Researcher: The target is a thioredoxin family protein from a Thermoprotei archaeon, and the chain shown may be only one domain of it. Target sequence: MVKIIEIIGSEPPCPKCRATYKIVEEVVKDLGINVRVEKRSATSREVISKYGIVITPAIAIDGVLKIIGRVPTKKEVLDLLSSN
The binder is a nanobody, numbered sequentially along the chain rather than by an antibody scheme. Starting sequence: QVQLQESGGGLVQAGGSLRLSCAASGQTSSLANMGWFRQAPGKEREFVALIFLRSGSTYYADSVQGRFTISRDNAETTVYLQMNSLKPEDTAVYYCAAGGPRGYTADEGYAYWGQGTQVTVSS

Modelled complex:
Amino acid sequence: MVKIIEIIGSEPPCPKCRATYKIVEEVVKDLGINVRVEKRSATSREVISKYGIVITPAIAIDGVLKIIGRVPTKKEVLDLLSSN
Amino acid sequence: QVQLQESGGGLVQAGGSLRLSCAASGQTSSLANMGWFRQAPGKEREFVALIFLRSGSTYYADSVQGRFTISRDNAETTVYLQMNSLKPEDTAVYYCAAGGPRGYTADEGYAYWGQGTQVTVSS
Repeated sequence: MVKIIEIIGSEPPCPKCRATYKIVEEVVKDLGINVRVEKRSATSREVISKYGIVITPAIAIDGVLKIIGRVPTKKEVLDLLSSN
Repeated sequence: QVQLQESGGGLVQAGGSLRLSCAASGQTSSLANMGWFRQAPGKEREFVALIFLRSGSTYYADSVQGRFTISRDNAETTVYLQMNSLKPEDTAVYYCAAGGPRGYTADEGYAYWGQGTQVTVSS
């Protein structure tokens, strides 16, 4: 079961970053799961320390980058959050 | 316990349309989602479309996006798959599946499956 999803975006948020967050929120709501949804800045110390320089938008699932530099489809997010 | 019955399969020319139906019966109040999968001869079963029954949110495989539409009957637990602009590669046995919130993409997670309906698209 997925414990945390991190959405890594630009500051200020770009349209692709906002679209990615909306998709993740919609899918989390549909699944009805208890997952931490965290918005992170690509330039933050935490992200750079953990992931390095990341092309935005990006998604990490339980600390592992899964989508880099593009807006995912709803189906992709559904699959990422539904994996065992 | 839930039973699923598909209908509406058949033979159609490329570019044509078909509408599949899946009627759920039994203890359907616990279902969160219903969807469609398909399996062509010699290929693995693949996801086609999914609808969450409460929210109405729909999800599609990339290969059918824009051509297929999943919908539901609000009065009964029946879902439909409208298949337009059909191609020979859409030829498969189409299965209805139903389950709880996490039973949509992991085949072992779906609790209920129909027996399948054949769709054949001739060129």
How does this starting design sit on the target?

Modeller: Mostly through CDR2 and CDR3. Everything here, the poses and the binding effects alike, comes from computation; nothing has been measured. In the model, the binder covers two helical stretches of the target, Lys29 to Leu31 and Lys74 to Asp79, and nearby loops. From CDR2, Phe52 lies against the target's Asp30 and Leu78, Ser55 and Ser57 each hydrogen-bond to Asp30, and Tyr59 covers Val27, Asp30, Lys74 and Leu78 while also hydrogen-bonding to Asp30. The backbone of Thr58 bonds to Lys74, and framework Phe47 rests on Lys75. From CDR3, Tyr104 reaches Leu31, Leu78 and Ser82.

Researcher: Give me a verdict on Y104F in CDR3: tighter, looser or the same?

Modeller: Looser, by prediction, so the reference stays as it is. Tyr104 packs against the target's Leu31, Leu78 and Ser82, and its side chain hydrogen-bonds to Ser82 and to the backbone of Leu78. Phenylalanine keeps the ring but has no hydroxyl, so losing those bonds probably explains the drop. The variant's own pose is too uncertain to read.

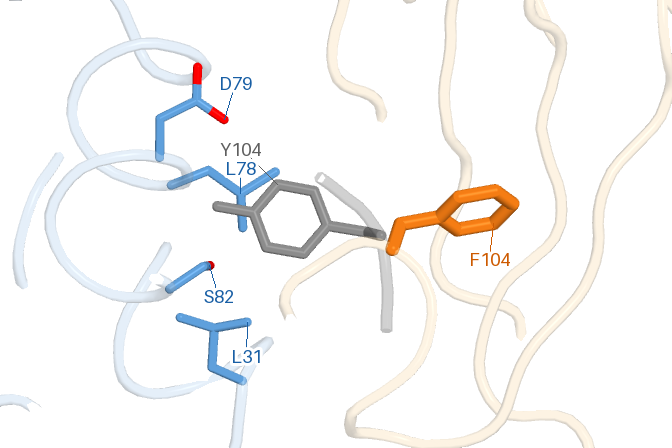
Y104F in close-up, with the old tyrosine in gray, the new phenylalanine in orange and the target's Leu31, Leu78, Asp79 and Ser82 in blue. The close-ups each come from a single predicted structure, whose polar contacts are dashed; the discussion ignores those that don't recur across predictions.

Researcher: Thinking about S55T in CDR2. Is it worth making?

Modeller: Probably, yes: a gain in binding is predicted, and Thr55 enters the reference. Serine and threonine both carry a hydroxyl, and the hydrogen bond to the target's Asp30 is there before and after. The contacts therefore don't account for the gain. Threonine's extra methyl group may help by adding a little nonpolar surface, but that is a guess.

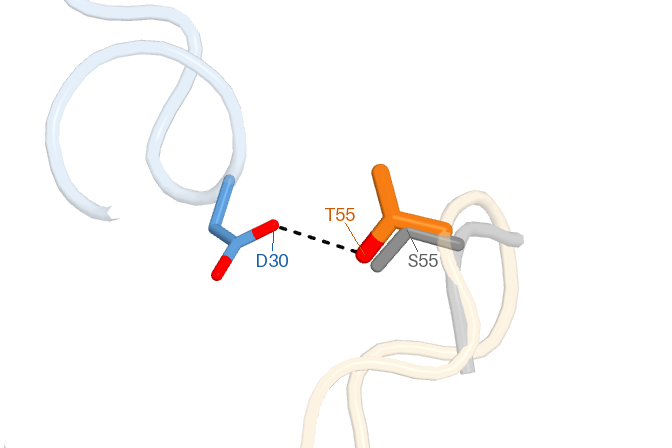
S55T in close-up, beside the target's Asp30.

Researcher: Next is a double mutation in CDR2, R54N with Y59K. Does the binder now hold the target more or less avidly?

Modeller: Much less avidly, according to the prediction, and the reference is unchanged. Arg54 had hydrogen-bonded to the backbone of the target's Lys29, while Tyr59 had covered Val27, Asp30, Lys74 and Leu78 and bonded to Asp30. No reliable pose emerges for the variant. Lys59 would bring positive charge close to the target's Lys74, a likely problem, but the two mutations can't be separated here.

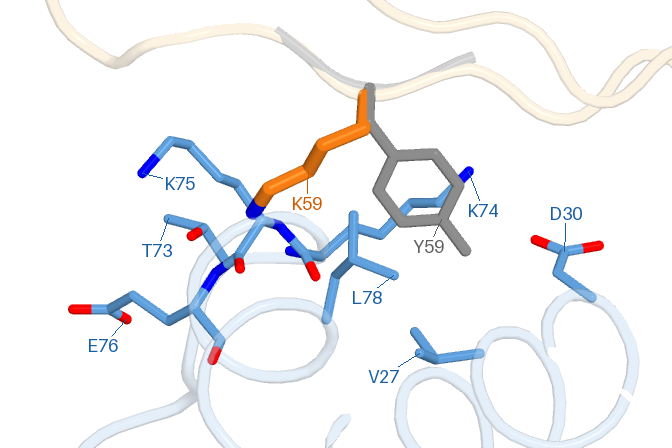
Y59K from the double variant, laid onto the earlier pose near the target's Val27, Asp30, Thr73, Lys74, Lys75, Glu76 and Leu78.

Researcher: How does the F52K variant, also in CDR2, compare with the reference?

Modeller: It is predicted to bind far more weakly, so Phe52 stays. That phenylalanine lies against the target's Asp30 and Leu78. Lysine swaps an aromatic ring for a flexible, charged chain, which is probably a poor partner for Leu78. The model can't place the variant with confidence.

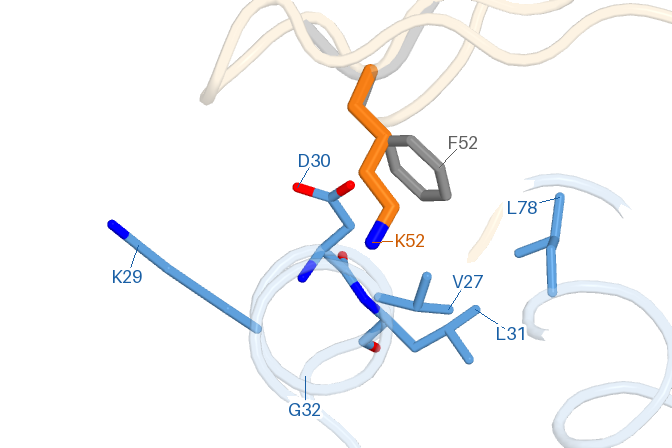
F52K laid onto the earlier pose, with the target's Val27, Lys29, Asp30, Leu31, Gly32 and Leu78.

Researcher: Take T55N and S57K together, both in CDR2. Do they make the association less stable?

Modeller: Yes, far less stable in the prediction, and neither mutation is kept. In the reference, Thr55 and Ser57 both hydrogen-bond to the target's Asp30. The variant has no dependable pose, so neither bond can be counted on. A likely reason is that the replacements are bulkier than the small hydroxyl side chains they displace, though the pair doesn't show which one does the harm.

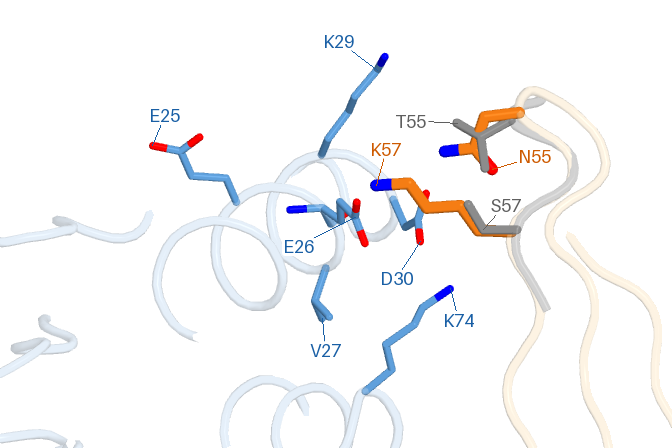
T55N and S57K laid onto the earlier pose, with the target's Glu25, Glu26, Val27, Lys29, Asp30 and Lys74.

Researcher: Could F52Y upset binding? It only adds a hydroxyl to the ring.

Modeller: It could: binding is predicted to worsen, and the reference keeps Phe52. Tyr52 still lies against the target's Asp30 but loses Leu78. Elsewhere, the binder's Tyr104 loses its packing on the target's Leu31 and Leu78. The added polar group probably suits this greasy spot poorly.

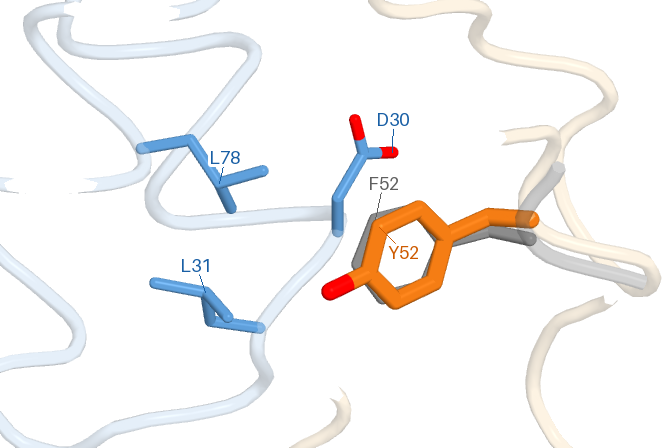
F52Y in close-up, with the target's Asp30, Leu31 and Leu78.

Researcher: A106S, in CDR3. Tighter, looser or the same?

Modeller: Tighter, by prediction, and Ser106 joins the reference. Neither the alanine nor the serine makes a lasting contact with the target in these models, so the contacts leave the gain unexplained.

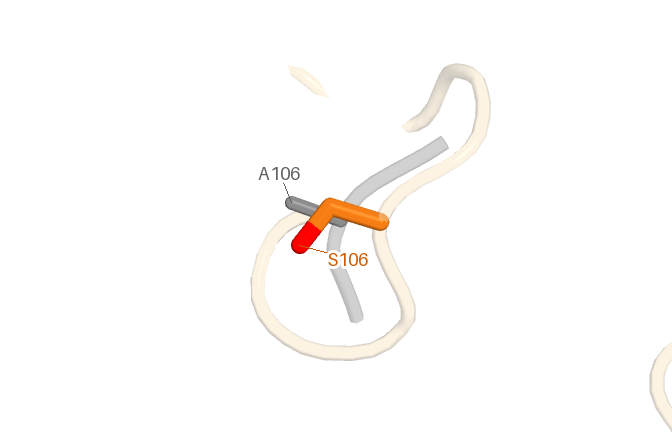
A106S in close-up, with no target residue near enough to be drawn.

Researcher: Is Y59W worth a try? It trades one large aromatic residue in CDR2 for another.

Modeller: Probably not; binding is predicted to fall sharply, and Tyr59 remains. The binder shifts on the target. Trp59 packs on Lys74 and Lys75, giving up Val27, Leu78 and the hydrogen bond to Asp30. Phe47 leaves Lys75, Thr58 loses its backbone bond to Lys74, and Tyr104 leaves Leu31. There are gains too: Arg54 on Gly32, Thr55 on Lys29, and a bond from Tyr104 to Asp79. They don't appear to make up for the losses.

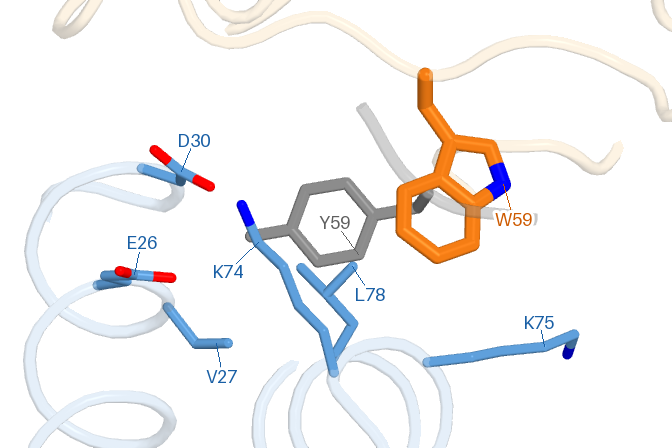
Y59W in close-up, with the target's Glu26, Val27, Asp30, Lys74, Lys75 and Leu78.

Researcher: Now Y59W again, this time with R102G in CDR3. More avid or less?

Modeller: More avid, it seems from the prediction, and both mutations enter the reference. The pose shifts again, but Trp59 now packs on the target's Lys75 and Leu78. Arg102 had no steady contact; Gly102 forms backbone hydrogen bonds with the target's Leu31 and Ser83. Phe52 also reaches Leu31, Thr55 reaches Lys29, and Pro101 reaches Gly32. The Phe47, Thr58 and Tyr104 contacts lost with Y59W alone are lost here as well. Glycine, having no side chain, may let the loop come close enough for those backbone bonds. Y59W fails alone and R102G alone is untested, so the gain belongs to the pair.

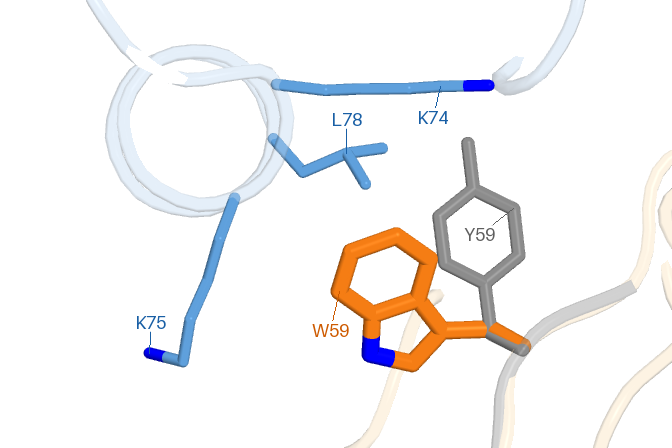
Y59W from the double variant, with the old binder laid onto the new pose near the target's Lys74, Lys75 and Leu78.

Researcher: How does S57P in CDR2 bind compared with this new reference?

Modeller: Far more weakly, by prediction, so Ser57 stays. Serine hydrogen-bonds to the target's Asp30. Proline has no hydroxyl to do that, which is the likeliest reason for the fall. The variant's pose is unreliable.

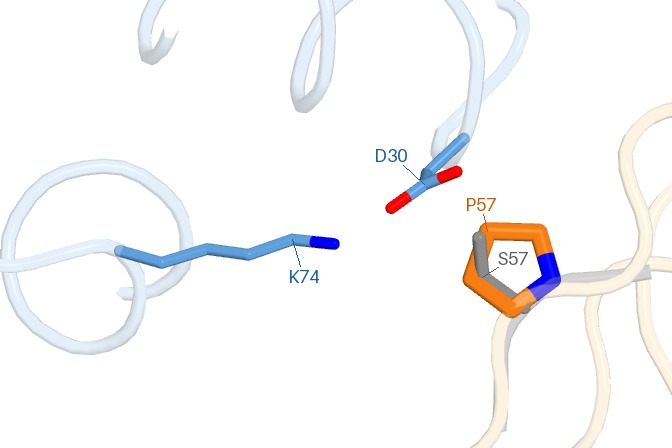
S57P laid onto the earlier pose, with the target's Asp30 and Lys74.

Researcher: And S57D at the same position? Does it make the association less stable?

Modeller: Yes, much less stable as modelled, and the reference stands. Aspartate is fairly small and polar, but it is negatively charged and would face the target's Asp30, also negative. Repulsion probably replaces the serine's hydrogen bond, although no trustworthy pose is available to show it.

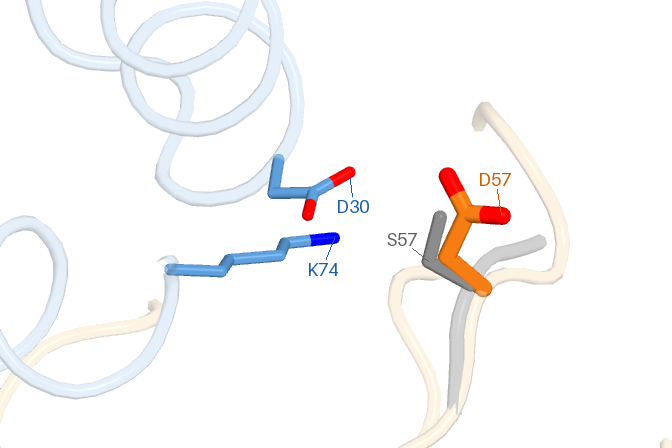
S57D laid onto the earlier pose, with the target's Asp30 and Lys74.

Researcher: Back to Y104F, now on the shifted pose. Should I worry about binding?

Modeller: No, it is predicted to enhance binding here, and Phe104 enters the reference. In this pose, Tyr104 packs on the target's Leu78, Asp79 and Ser82 but has no recorded hydrogen bond, unlike in the starting design. Phe104 keeps Leu78 and Ser82. With no bond to lose, shedding the polar hydroxyl probably favors the ring's nonpolar contact. The same mutation can thus go either way, depending on the pose around it.

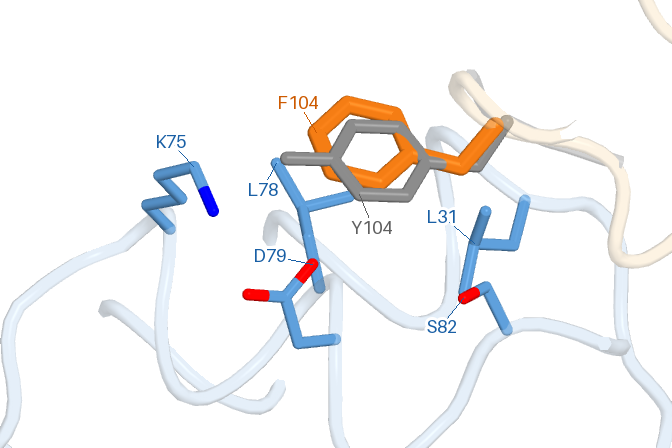
Y104F on the shifted pose, with the target's Leu31, Lys75, Leu78, Asp79 and Ser82.

Researcher: F52L, in CDR2: what's the verdict?

Modeller: Looser, and by a wide margin in the prediction; Phe52 stays. It now packs on the target's Asp30, Leu31 and Leu78. Leucine is nonpolar too, but smaller and without an aromatic ring, so it probably fills the site less well. No firm pose is predicted for it.

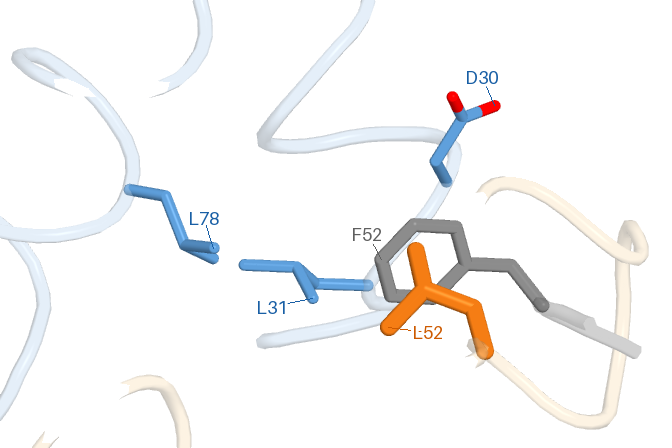
F52L in close-up, with the target's Asp30, Leu31 and Leu78.

Researcher: What about T55S with F104Y, which returns both positions to their starting residues? Worth it?

Modeller: Probably not; a large fall in binding is predicted, and the reference is kept. Ser55 still packs on the target's Lys29 and Asp30 and bonds to Asp30, while Tyr104 still packs on Leu78 and Ser82. Around them, Ser106 gains packing on the target's Asn84 as Glu108 loses it. Such small changes don't explain so large a drop, and the two mutations can't be told apart.

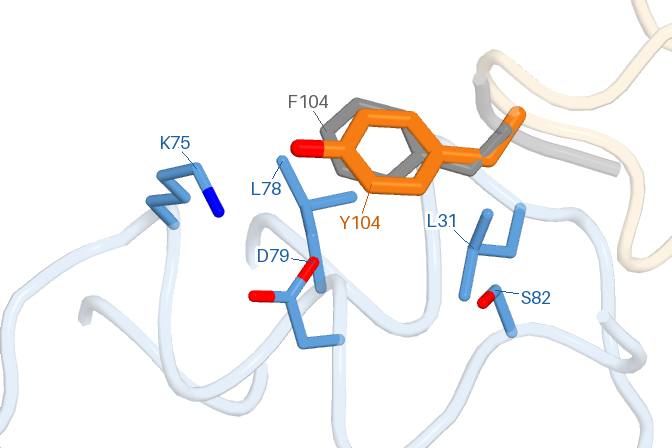
F104Y from the double variant, with the target's Leu31, Lys75, Leu78, Asp79 and Ser82.

Researcher: Next, A32F in CDR1 with T55E in CDR2. Does the binder hold on more or less avidly?

Modeller: Far less avidly, it seems from the prediction, and neither is carried forward. The binder settles in a different pose, with Phe32 against the target's Leu65 and Ile68 and Glu55 only grazing Val64 and Lys66. Ala32 had made slight contact with Asp30 and Leu31, and Thr55 had bonded to Asp30. A negative Glu55 would probably be repelled by Asp30, but the large Phe32 may matter as much.

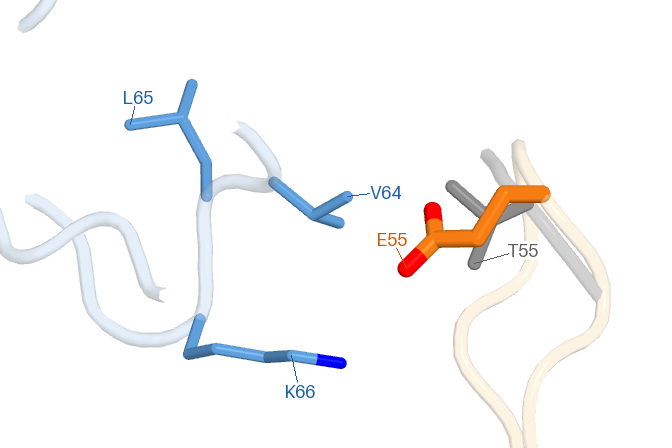
T55E from the double variant, with the old binder laid onto the new pose near the target's Val64, Leu65 and Lys66.

Researcher: How does P101G, in CDR3, compare with the reference?

Modeller: It is predicted to bind far more weakly, so Pro101 stays. The proline packs on the target's Gly32 and Ile33. Glycine has no side chain to do so and is more flexible, which probably explains the loss. The variant's pose can't be trusted.

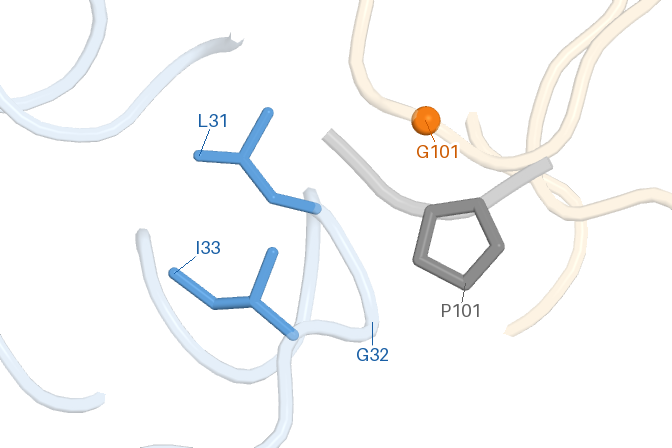
P101G laid onto the earlier pose, with the target's Leu31, Gly32 and Ile33.

Researcher: And S106P, also in CDR3? Is the association less stable?

Modeller: Yes, much less stable by prediction, and Ser106 is retained. In the current reference, its side chain hydrogen-bonds to the backbone of the target's Asn84. Proline can't replace that bond, the probable cause of the drop. Again, no clear pose results.

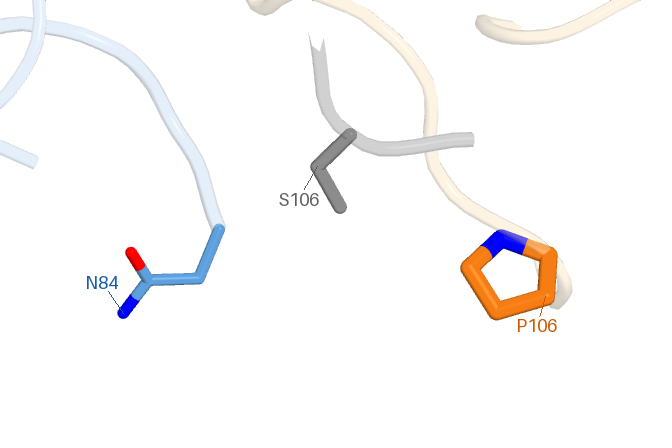
S106P laid onto the earlier pose, with the target's Asn84.

Researcher: Which design stands as the best?

Modeller: The reference carrying S55T, Y59W, R102G, Y104F and A106S. It is predicted to bind far better than the starting design, and its modelled interface is confident. Final sequence: QVQLQESGGGLVQAGGSLRLSCAASGQTSSLANMGWFRQAPGKEREFVALIFLRTGSTWYADSVQGRFTISRDNAETTVYLQMNSLKPEDTAVYYCAAGGPGGFTSDEGYAYWGQGTQVTVSS

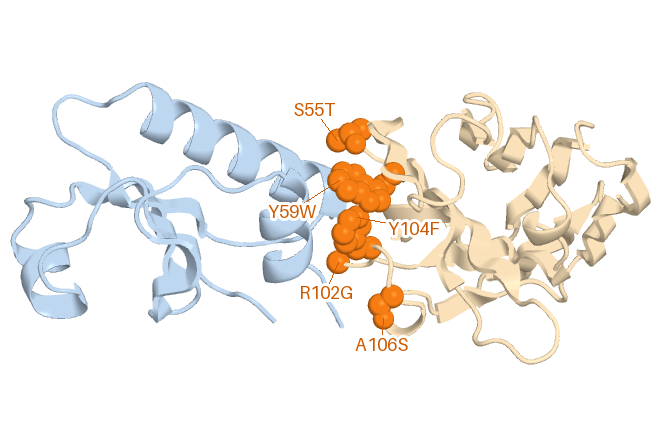
The whole final complex, with the target in pale blue, the binder in pale orange and the side chains that differ from the start as orange spheres.

Researcher: So what does this target want from a binder?

Modeller: The predictions favor an aromatic, nonpolar core flanked by small hydroxyl side chains. Position 52 wants phenylalanine against the target's Asp30, Leu31 and Leu78; lysine, tyrosine and leucine all do worse. At 104 an aromatic ring suits Leu78 and Ser82, with tyrosine favored when its hydroxyl has bonds to make and phenylalanine when it doesn't.

Facing Asp30, position 57 wants serine: proline and aspartate fail, as does lysine alongside T55N. Threonine looks best at 55, though only its gain over serine was seen in isolation. Avoid negative charge here.

Tryptophan at 59 is favored only together with Gly102, whose backbone bonds to Leu31 and Ser83. Lysine at 59 fared badly alongside R54N, so positive charge near the target's lysines looks risky. Keep Pro101 against Gly32 and Ile33, and Ser106 for the backbone of Asn84. Glu108 also packs on Asn84, but no mutation tests it. Above all, recheck old mutations whenever the pose shifts, as position 104 shows.